The target was cofilin-1, an actin-binding protein: MASGVAVSDGVIKVFNDMKVRKSSTPEEVKKRKKAVLFCLSEDKKNIILEEGKEILVGDVGQTVDDPYTTFVKMLPDKDCRYALYDATYETKESKKEDLVFIFWAPENAPLKSKMIYASSKDAIKKKLTGIKHELQANCYEEVKDRCTLAEKLGGSAVISLEGKPL

The starting binder was a nanobody (VHH): EVQLVESGGGLVQPGRSLTLSCAASGFKDSTNLMGWYRQAPGKQRELVALINEDESGSADSVKGRFTISRDNAKNSIYLQMNSLRPEDTALYYCAKQATSYGGRTLNLFAYWGQGTQVTVSS

Predicted complex (target, then binder):
Amino acid sequence: MASGVAVSDGVIKVFNDMKVRKSSTPEEVKKRKKAVLFCLSEDKKNIILEEGKEILVGDVGQTVDDPYTTFVKMLPDKDCRYALYDATYETKESKKEDLVFIFWAPENAPLKSKMIYASSKDAIKKKLTGIKHELQANCYEEVKDRCTLAEKLGGSAVISLEGKPL
Amino acid sequence: EVQLVESGGGLVQPGRSLTLSCAASGFKDSTNLMGWYRQAPGKQRELVALINEDESGSADSVKGRFTISRDNAKNSIYLQMNSLRPEDTALYYCAKQATSYGGRTLNLFAYWGQGTQVTVSS
């Protein structure tokens, strides 16, 4: 690849941990990540986990009332990010849980940042084997609207997201 | 209705130059992000260069060789391609960001041209 930006092993490990639903103790389930952000490293050579930017499954219903609203608040106004969000949603038939890959590219992000993240997106997605859903969002109003994410998860079949009716 | 029409592709020898043009029509906001992508046979589409009202830049794979520019009077962007190499052979697409209804931007790139072929071969 000619880009020079690599995906860190830490990002791949977190994705695999979030995707795997092996038998786990209740304590292990509480420590699973509900949401994480990825960013450029300081030297701009790697996509890495953003320190301090996560929601744990155990936080939901304790310190985090609405995990989707909390997740949206984690997104920076003036820079790009990638994210993984483990969405809990309902259709008329069942309750479902799926990982969503999110590319956050806000209008006020520097052009160089938009270029690096846009050019790296396909490489990181290739490392996230089996991810089924992707959302790209460019403004808070778009991403705050739960219908935006619901459309990617299952369109009109989705009746709630994170316990909130649509 | 937004339309993007690329031109300027062709067959050239390694080391030579080409200029690609993209004429945009029907858009209401000239400050939107625009860019060039390329896709070689059997490969994924790759970002080449971006430009908005204030800034421009090229991807690392072509940095120093390709330069994007804009002529607002003609509603056009250009890709100056110098020191061409066989690996630059691809279909080159112009792309433009959608202007959102109500001030929200819907997609990074929603509008795409049909592409112009660049072939670099001895």
């Amino acid at each position: 690849m000619a880009s020079g930006v690599a995906v860190s092993d830490g990002v791949i490990k977190v994705f695999n941990d979030m995707k795997v639903r092996k038998s786990s103790t209740p304590e292990e389930v509480k420590k699973r990540k509900k949401a994480v952000l990825f960013c450029l490293s300081e030297d701009k050579k790697n996509i890495i986990l953003e320190e301090g930017k996560e929601i744990l499954v155990g936080d939901v219903g304790q310190t985090v009332d609405d995990p989707y609203t909390t997740f949206v608040k984690m997104l920076p106004d003036k820079d790009c990010r990638y994210a993984l969000y483990d969405a809990t949603y309902e259709t008329k038939e069942s309750k479902k849980e799926d990982l969503v890959f999110i590319f956050w590219a806000p209008e006020n992000a520097p052009l160089k940042s938009k270029m690096i993240y846009a050019s790296s997106k396909d490489a990181i997605k290739k490392k996230l084997t089996g991810i089924k859903h992707e959302l790209q969002a460019n403004c808070y109003e778009e991403v705050k609207d739960r219908c935006t994410l619901a459309e990617k998860l299952g369109g009109s079949a989705v009746i709630s997201l994170e316990g909130k009716p649509l | 209705e937004v339309q993007l029409v690329e031109s300027g592709g062709g067959l050239v020898q390694p080391g030579r130059s080409l200029t690609l043009s993209c004429a945009a029509s029907g858009f209401k906001d000239s400050t939107n992000l625009m860019g060039w992508y390329r896709q070689a046979p059997g490969k994924q589409r790759e970002l080449v260069a971006l430009i908005n009202e204030d800034e421009s830049g090229s991807a690392d794979s072509v940095k120093g060789r390709f330069t994007i520019s804009r002529d607002n009077a003609k509603n056009s962007i250009y890709l100056q391609m110098n020191s061409l190499r066989p690996e630059d052979t691809a279909l080159y697409y112009c792309a433009k960001q959608a202007t959102s209804y109500g001030g929200r931007t819907l997609n990074l790139f929603a509008y795409w041209g049909q592409g112009t072929q660049v072939t670099v071969s001895s």

The site included cofilin's helical residues L111, K112, K114, M115 and A118, along with a more polar region around Q136 on a strand, N138 in a loop and E142 in a helix. Initially, the binder's framework residue L47 rested on target M115, and its CDR2 residue L50 lay against target L111, K114 and M115. Binder E55 contacted target L111 and hydrogen-bonded to its backbone, binder L108 in CDR3 met target F103, and binder K63 sat near the like charge of target K112.

Residues are numbered sequentially along each chain, not by an antibody scheme. Nothing was assayed: all structures and effects on binding were computed predictions. Each mutant was built from and compared with the reference, the best design up to that point.

## Mutant 1

T105→S/N107→D probably improved binding, according to the model. In CDR3, N107 had only grazed target Q136 and N138, whereas the aspartate settled against Q136. S105 kept the threonine's faint contact with target E142 and also brushed target K152. The closer fit at Q136 may have helped, though neither mutation was tested alone. Both were carried forward.

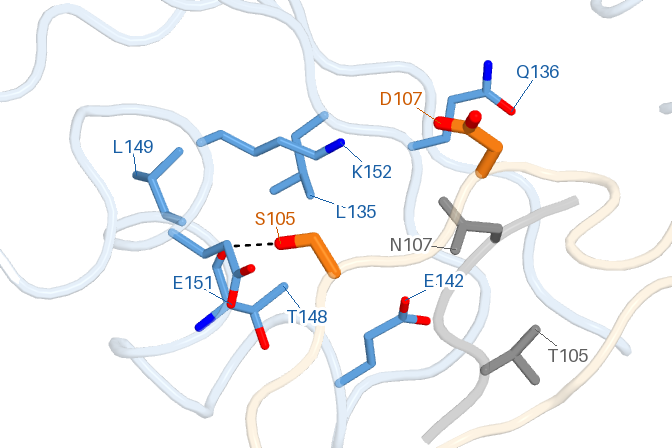
T105→S/N107→D near target Q136, E142 and K152, with old side chains in gray, new ones in orange and target residues in blue. Throughout, dashed lines are the polar contacts of just the one model drawn; the text counts only contacts that most of the models share.

## Mutant 2

In the prediction, L50→Y/S105→A rendered the binder far less sticky toward the target. L50 had nestled among target L111, K114 and M115, while S105 had only skimmed the surface. The mutant could not be placed reliably, so its contacts were unknown. One plausible reading was that tyrosine was too bulky for the space leucine had filled. The reference was retained.

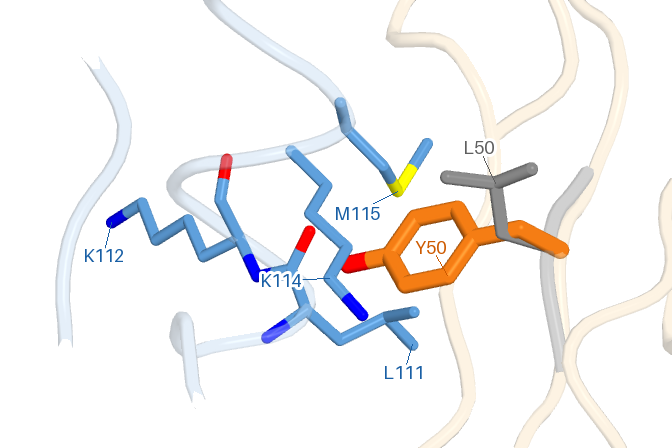
L50→Y overlaid on the earlier pose, beside target L111, K114 and M115.

## Mutant 3

Following S105→E/D107→Y, the complex was predicted to be far less stable. No dependable binding arrangement emerged. Glutamate might have been repelled by target E142, which S105 had approached, or the aromatic ring might not have fitted where D107 had met target Q136. Neither mutation was kept.

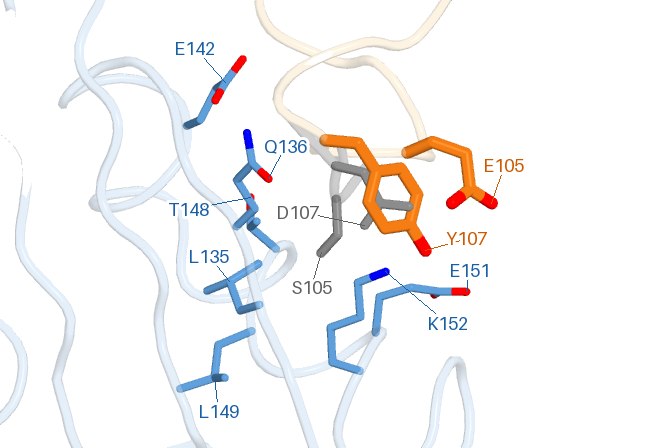
S105→E/D107→Y with target Q136, E142, E151 and K152.

## Mutant 4

G102→H/L106→T was predicted to improve binding. Neither glycine nor histidine at CDR3 position 102 held a lasting contact. L106 had lightly touched target Q136 and A137, and threonine brushed only Q136. Elsewhere, binder Y101 came to rest on target E142, while binder L108 left target F103. These shifts suggested an indirect effect on the loop's shape. The mutant became the reference.

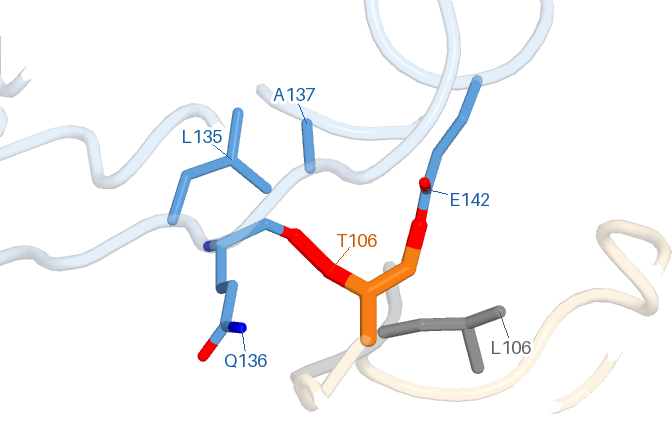
L106→T with target L135, Q136, A137 and E142.

## Mutant 5

As modelled, T31→V/D107→L made the binder less sticky toward cofilin. Position 31 in CDR1 had no sustained contact before or after, and leucine grazed target Q136 and N138 just as D107 did in the reference. The contacts did not explain the loss, although a hydrocarbon side chain may have suited those polar amides poorly. The pair was discarded.

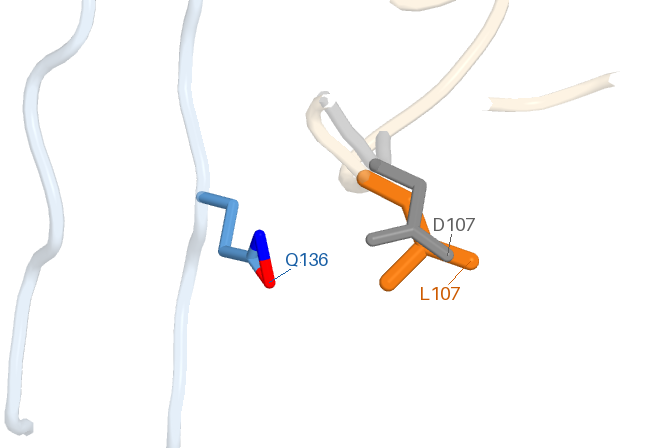
D107→L beside target Q136.

## Mutant 6

Following S56→V/D107→Y, the computed complex was much less stable. S56 in CDR2 had skirted target L111, and D107 had lain loosely by target Q136 and N138, but the mutant's placement was uncertain. Every replacement of D107 had now accompanied a loss, hinting that a small polar residue suited the position, though each came with another mutation. The reference stood.

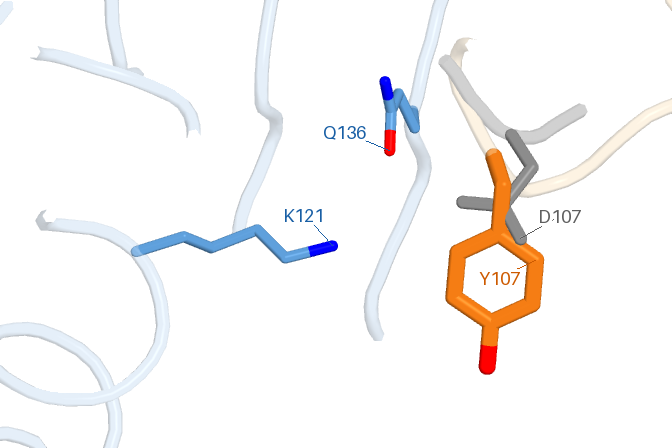
D107→Y overlaid on the earlier pose, near target K121 and Q136.

## Mutant 7

L50→Y/N52→M was expected to impair binding severely. Both positions lay in CDR2, where L50 had fitted against target L111, K114 and M115, and N52 had just reached L111. The model found no convincing pose for the mutant. Crowding by tyrosine was again a reasonable inference, but the longer methionine could have contributed. Both mutations were dropped.

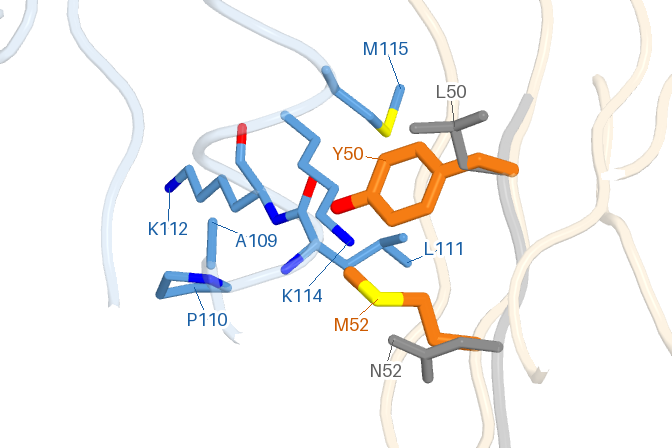
L50→Y/N52→M overlaid on the earlier pose, with target P110, L111, K114 and M115.

## Mutant 8

In the model, L33→D/S105→G left the binder far less sticky toward the target. L33 in CDR1 had made glancing contact with target L111 and K114; aspartate pressed against K114 and formed a salt bridge with it. Glycine lost the serine's light contact with target K152. The cost of stripping water from a carboxylate beside a hydrophobic patch, or of making CDR3 more flexible, may have outweighed the new ion pair. The mutant was set aside.

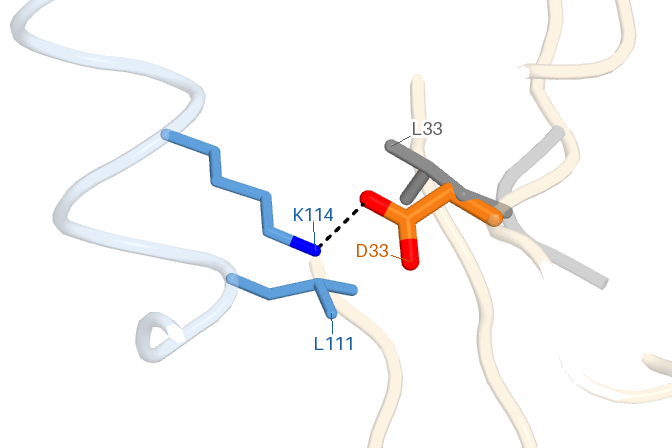
L33→D beside target L111 and K114.

## Mutant 9

Following L50→W/G57→F, the predicted stability of the complex fell sharply. G57 had lain just within reach of target L111 and M115, the same residues that supported binder L50. Large aromatic rings at both CDR2 positions may have overfilled this space, although no trustworthy pose was available to show it. The reference was unchanged.

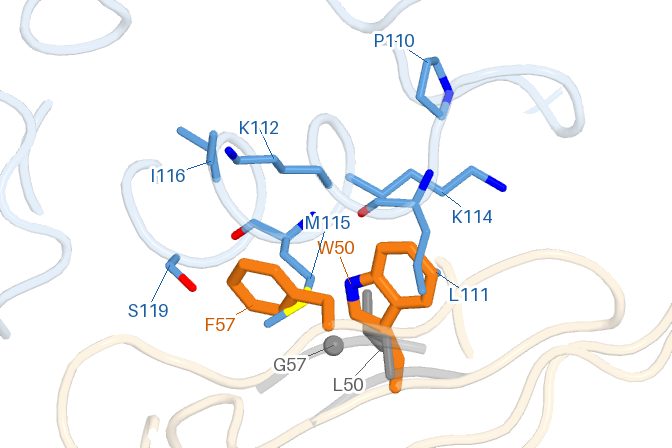
L50→W/G57→F overlaid on the earlier pose, with target L111, K112, K114 and M115.

## Mutant 10

L50→Y/L108→V probably impaired binding greatly, the model indicated. Besides replacing the close-fitting L50, it shortened a CDR3 side chain that had loosely bordered target A105, A118, Q136 and N138. The new contacts could not be determined. Tyrosine at position 50 had now fared badly with three different partners, which strengthened the case against it without isolating its effect. Neither mutation was retained.

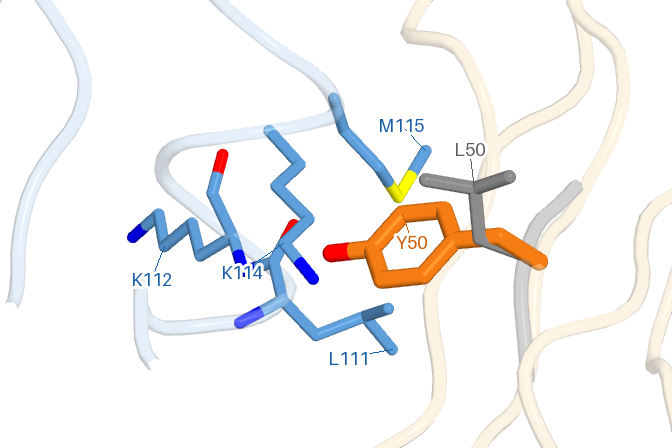
L50→Y superimposed on the earlier pose, among target L111, K112, K114 and M115.

## Mutant 11

By prediction, T99→R/S100→R rendered the binder stickier toward the target. Neither original CDR3 residue had engaged cofilin consistently. R99 formed a salt bridge with target E107 and leaned on C139, while R100 lay against target E141 and E142, pairing its charge with E141. Long, positive side chains appeared to suit this acidic edge of the site.

Binder N52 also closed onto target L111, binder Q97 met target N138, and binder A98 made a backbone hydrogen bond to N138, although binder Y101 no longer nestled against target E142. Both arginines entered the reference.

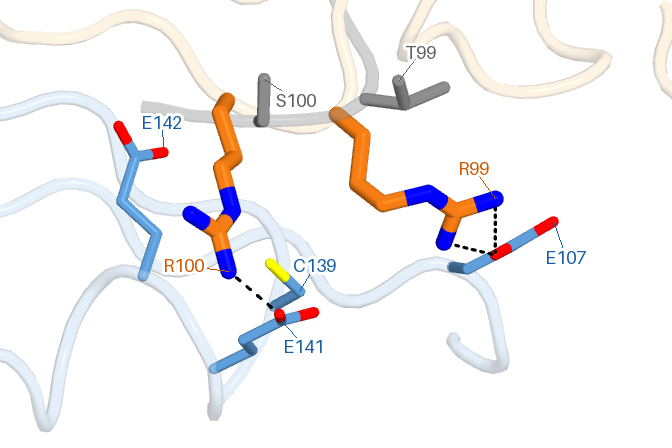
T99→R/S100→R with target E107, C139, E141 and E142, the old binder overlaid on the new pose.

## Mutant 12

Following L50→V/Y101→K, the modelled complex was about equally stable. Valine preserved the leucine's contacts with target L111 and M115 but lost K114. Lysine kept the tyrosine's contact with target Q136 and its backbone hydrogen bond to target E142, adding a hydrogen bond to Q136 and close contact with E142. A loss in CDR2 may have offset a gain in CDR3, or both mutations may have been nearly neutral. The reference stayed in place.

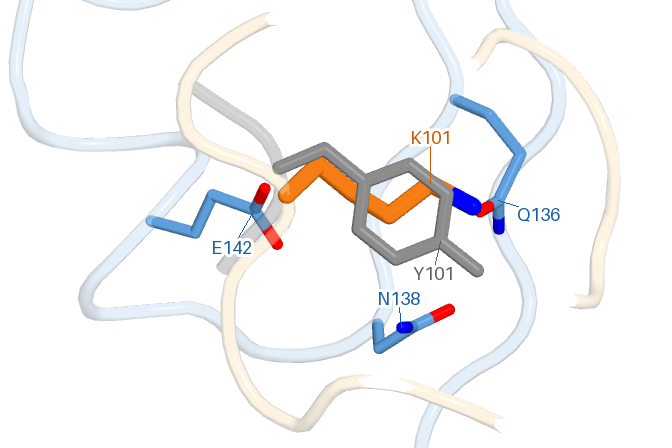
Y101→K with target Q136, N138 and E142.

## Mutant 13

S56→T/G57→A was computed to improve binding. Threonine, like serine, only grazed target L111. Alanine, however, sat snugly against target L111, K112 and M115, where glycine had made scant contact. Its methyl group plausibly filled a small hydrophobic gap, though a contribution from T56 could not be excluded. The gain came despite the loss of binder E55's hydrogen bond to the target L111 backbone and of binder L108's on-and-off contact with target F103. Both mutations were carried forward.

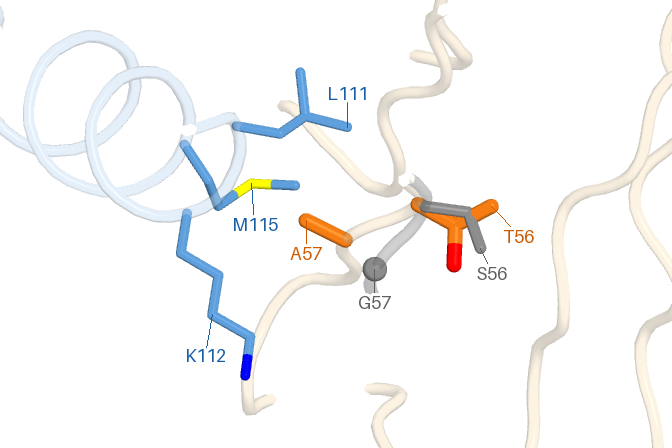
S56→T/G57→A beside target L111, K112 and M115.

## Mutant 14

In the calculation, E55→W/A98→S made the binder much less sticky toward cofilin. E55 had still rested against target L111, and A98 had been in slight contact with target N138. The mutant adopted no well-defined pose, leaving the cause unresolved. Tryptophan may have crowded the helix, as was suspected of other aromatic residues introduced into CDR2. The pair was rejected.

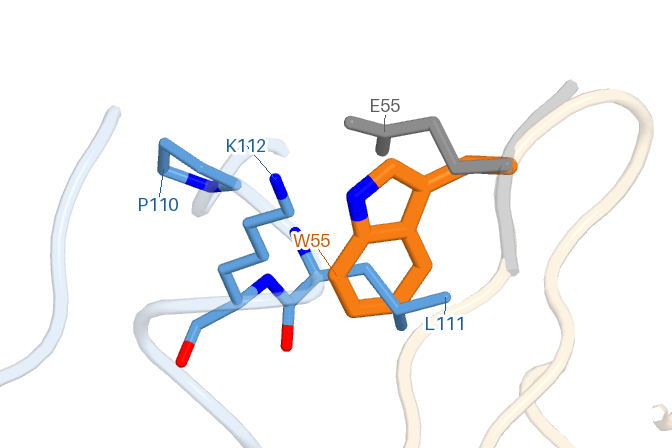
E55→W overlaid on the earlier pose, near target P110, L111 and K112.

## Mutant 15

Following I51→M/L108→I, the complex was expected to be far less stable. Position 51 in CDR2 remained at the fringe of target L111. At position 108, isoleucine exchanged the leucine's contact with target A118 for contacts with target A105 and K114 and a backbone hydrogen bond to Q136. Meanwhile, binder Y101 left target Q136, and both Y101 and H102 lost their backbone hydrogen bonds to target E142. Two conservative mutations thus seemed to have displaced part of CDR3. Neither was kept.

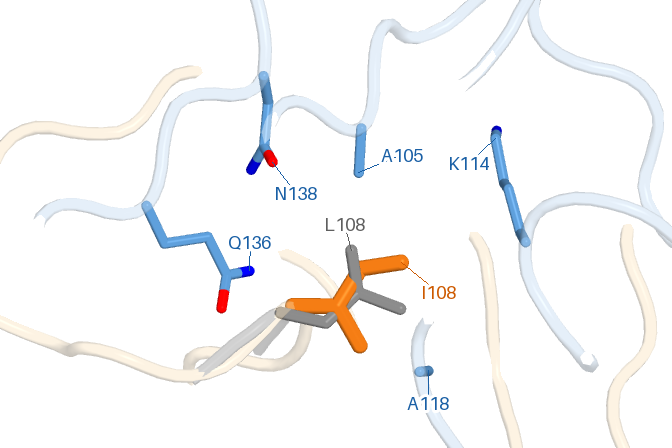
L108→I with target A105, K114, A118 and Q136.

## Mutant 16

R100→G/H102→Y probably impaired binding, judging by the prediction. In this reference R100 only brushed target E142, and glycine did likewise. Tyrosine lost the backbone hydrogen bond that H102 had made to E142, and neighboring binder Y101 lost its hold on target Q136. Either the flexible glycine or the larger ring could have disturbed the loop. The reference was retained.

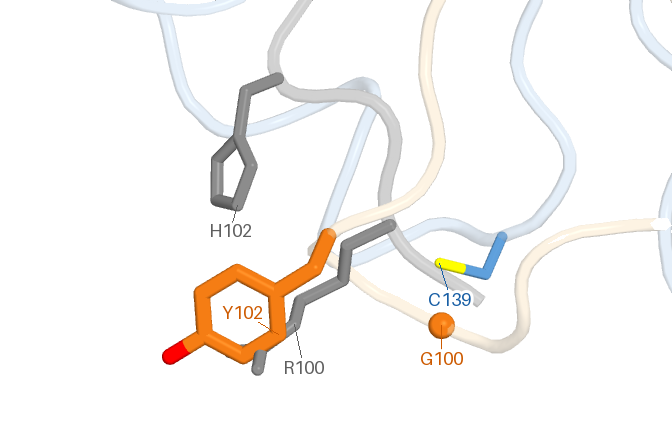
R100→G/H102→Y with target C139, the old binder overlaid on the new pose.

## The resulting design

Mutant 13 was the best design overall and was predicted to bind far better than the starting nanobody, with a confidently modelled interface. It carried S56→T/G57→A in CDR2 and T99→R/S100→R/G102→H/T105→S/L106→T/N107→D in CDR3.

Its sequence was: EVQLVESGGGLVQPGRSLTLSCAASGFKDSTNLMGWYRQAPGKQRELVALINEDETASADSVKGRFTISRDNAKNSIYLQMNSLRPEDTALYYCAKQARRYHGRSTDLFAYWGQGTQVTVSS

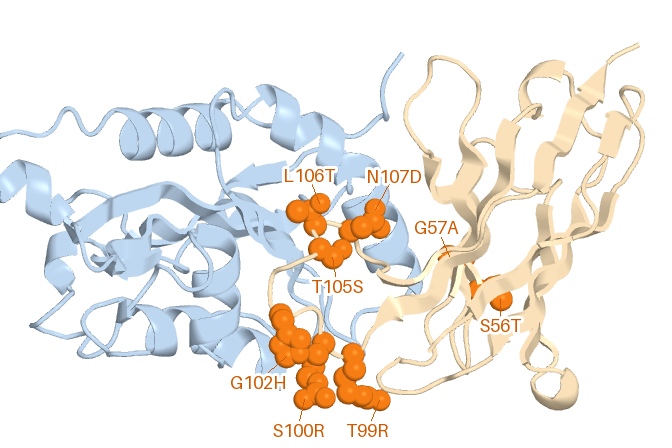
The whole final complex, with the target in pale blue, the binder in pale orange and the side chains that differ from the start as orange spheres.

Against cofilin's helical patch around L111 and M115, the predictions favored compact, close-fitting side chains: leucines at binder positions 47 and 50 and alanine at 57, flanked by N52 and E55. Valine at 50 appeared tolerable alongside Y101→K.

On the polar side, they favored a CDR3 shaped to make backbone hydrogen bonds, from binder Y101 and H102 to target E142, from G103 to target K152, and from T106 to target K121. Binder Y101, T106 and L108 also rested on target Q136, E134 and A118, respectively. Small polar residues at binder positions 105 to 107 accompanied gains, as did arginines at 99 and 100, although their salt bridges were not evident in the final interface.

The predictions argued against aromatic bulk at binder positions 50, 55 and 57, large hydrophobic residues at 107, a negative charge at 33, and mutations that drew CDR3 away from target E142. Because every mutation was tested in a pair, these preferences remained inferences, the best supported being to keep position 50 aliphatic.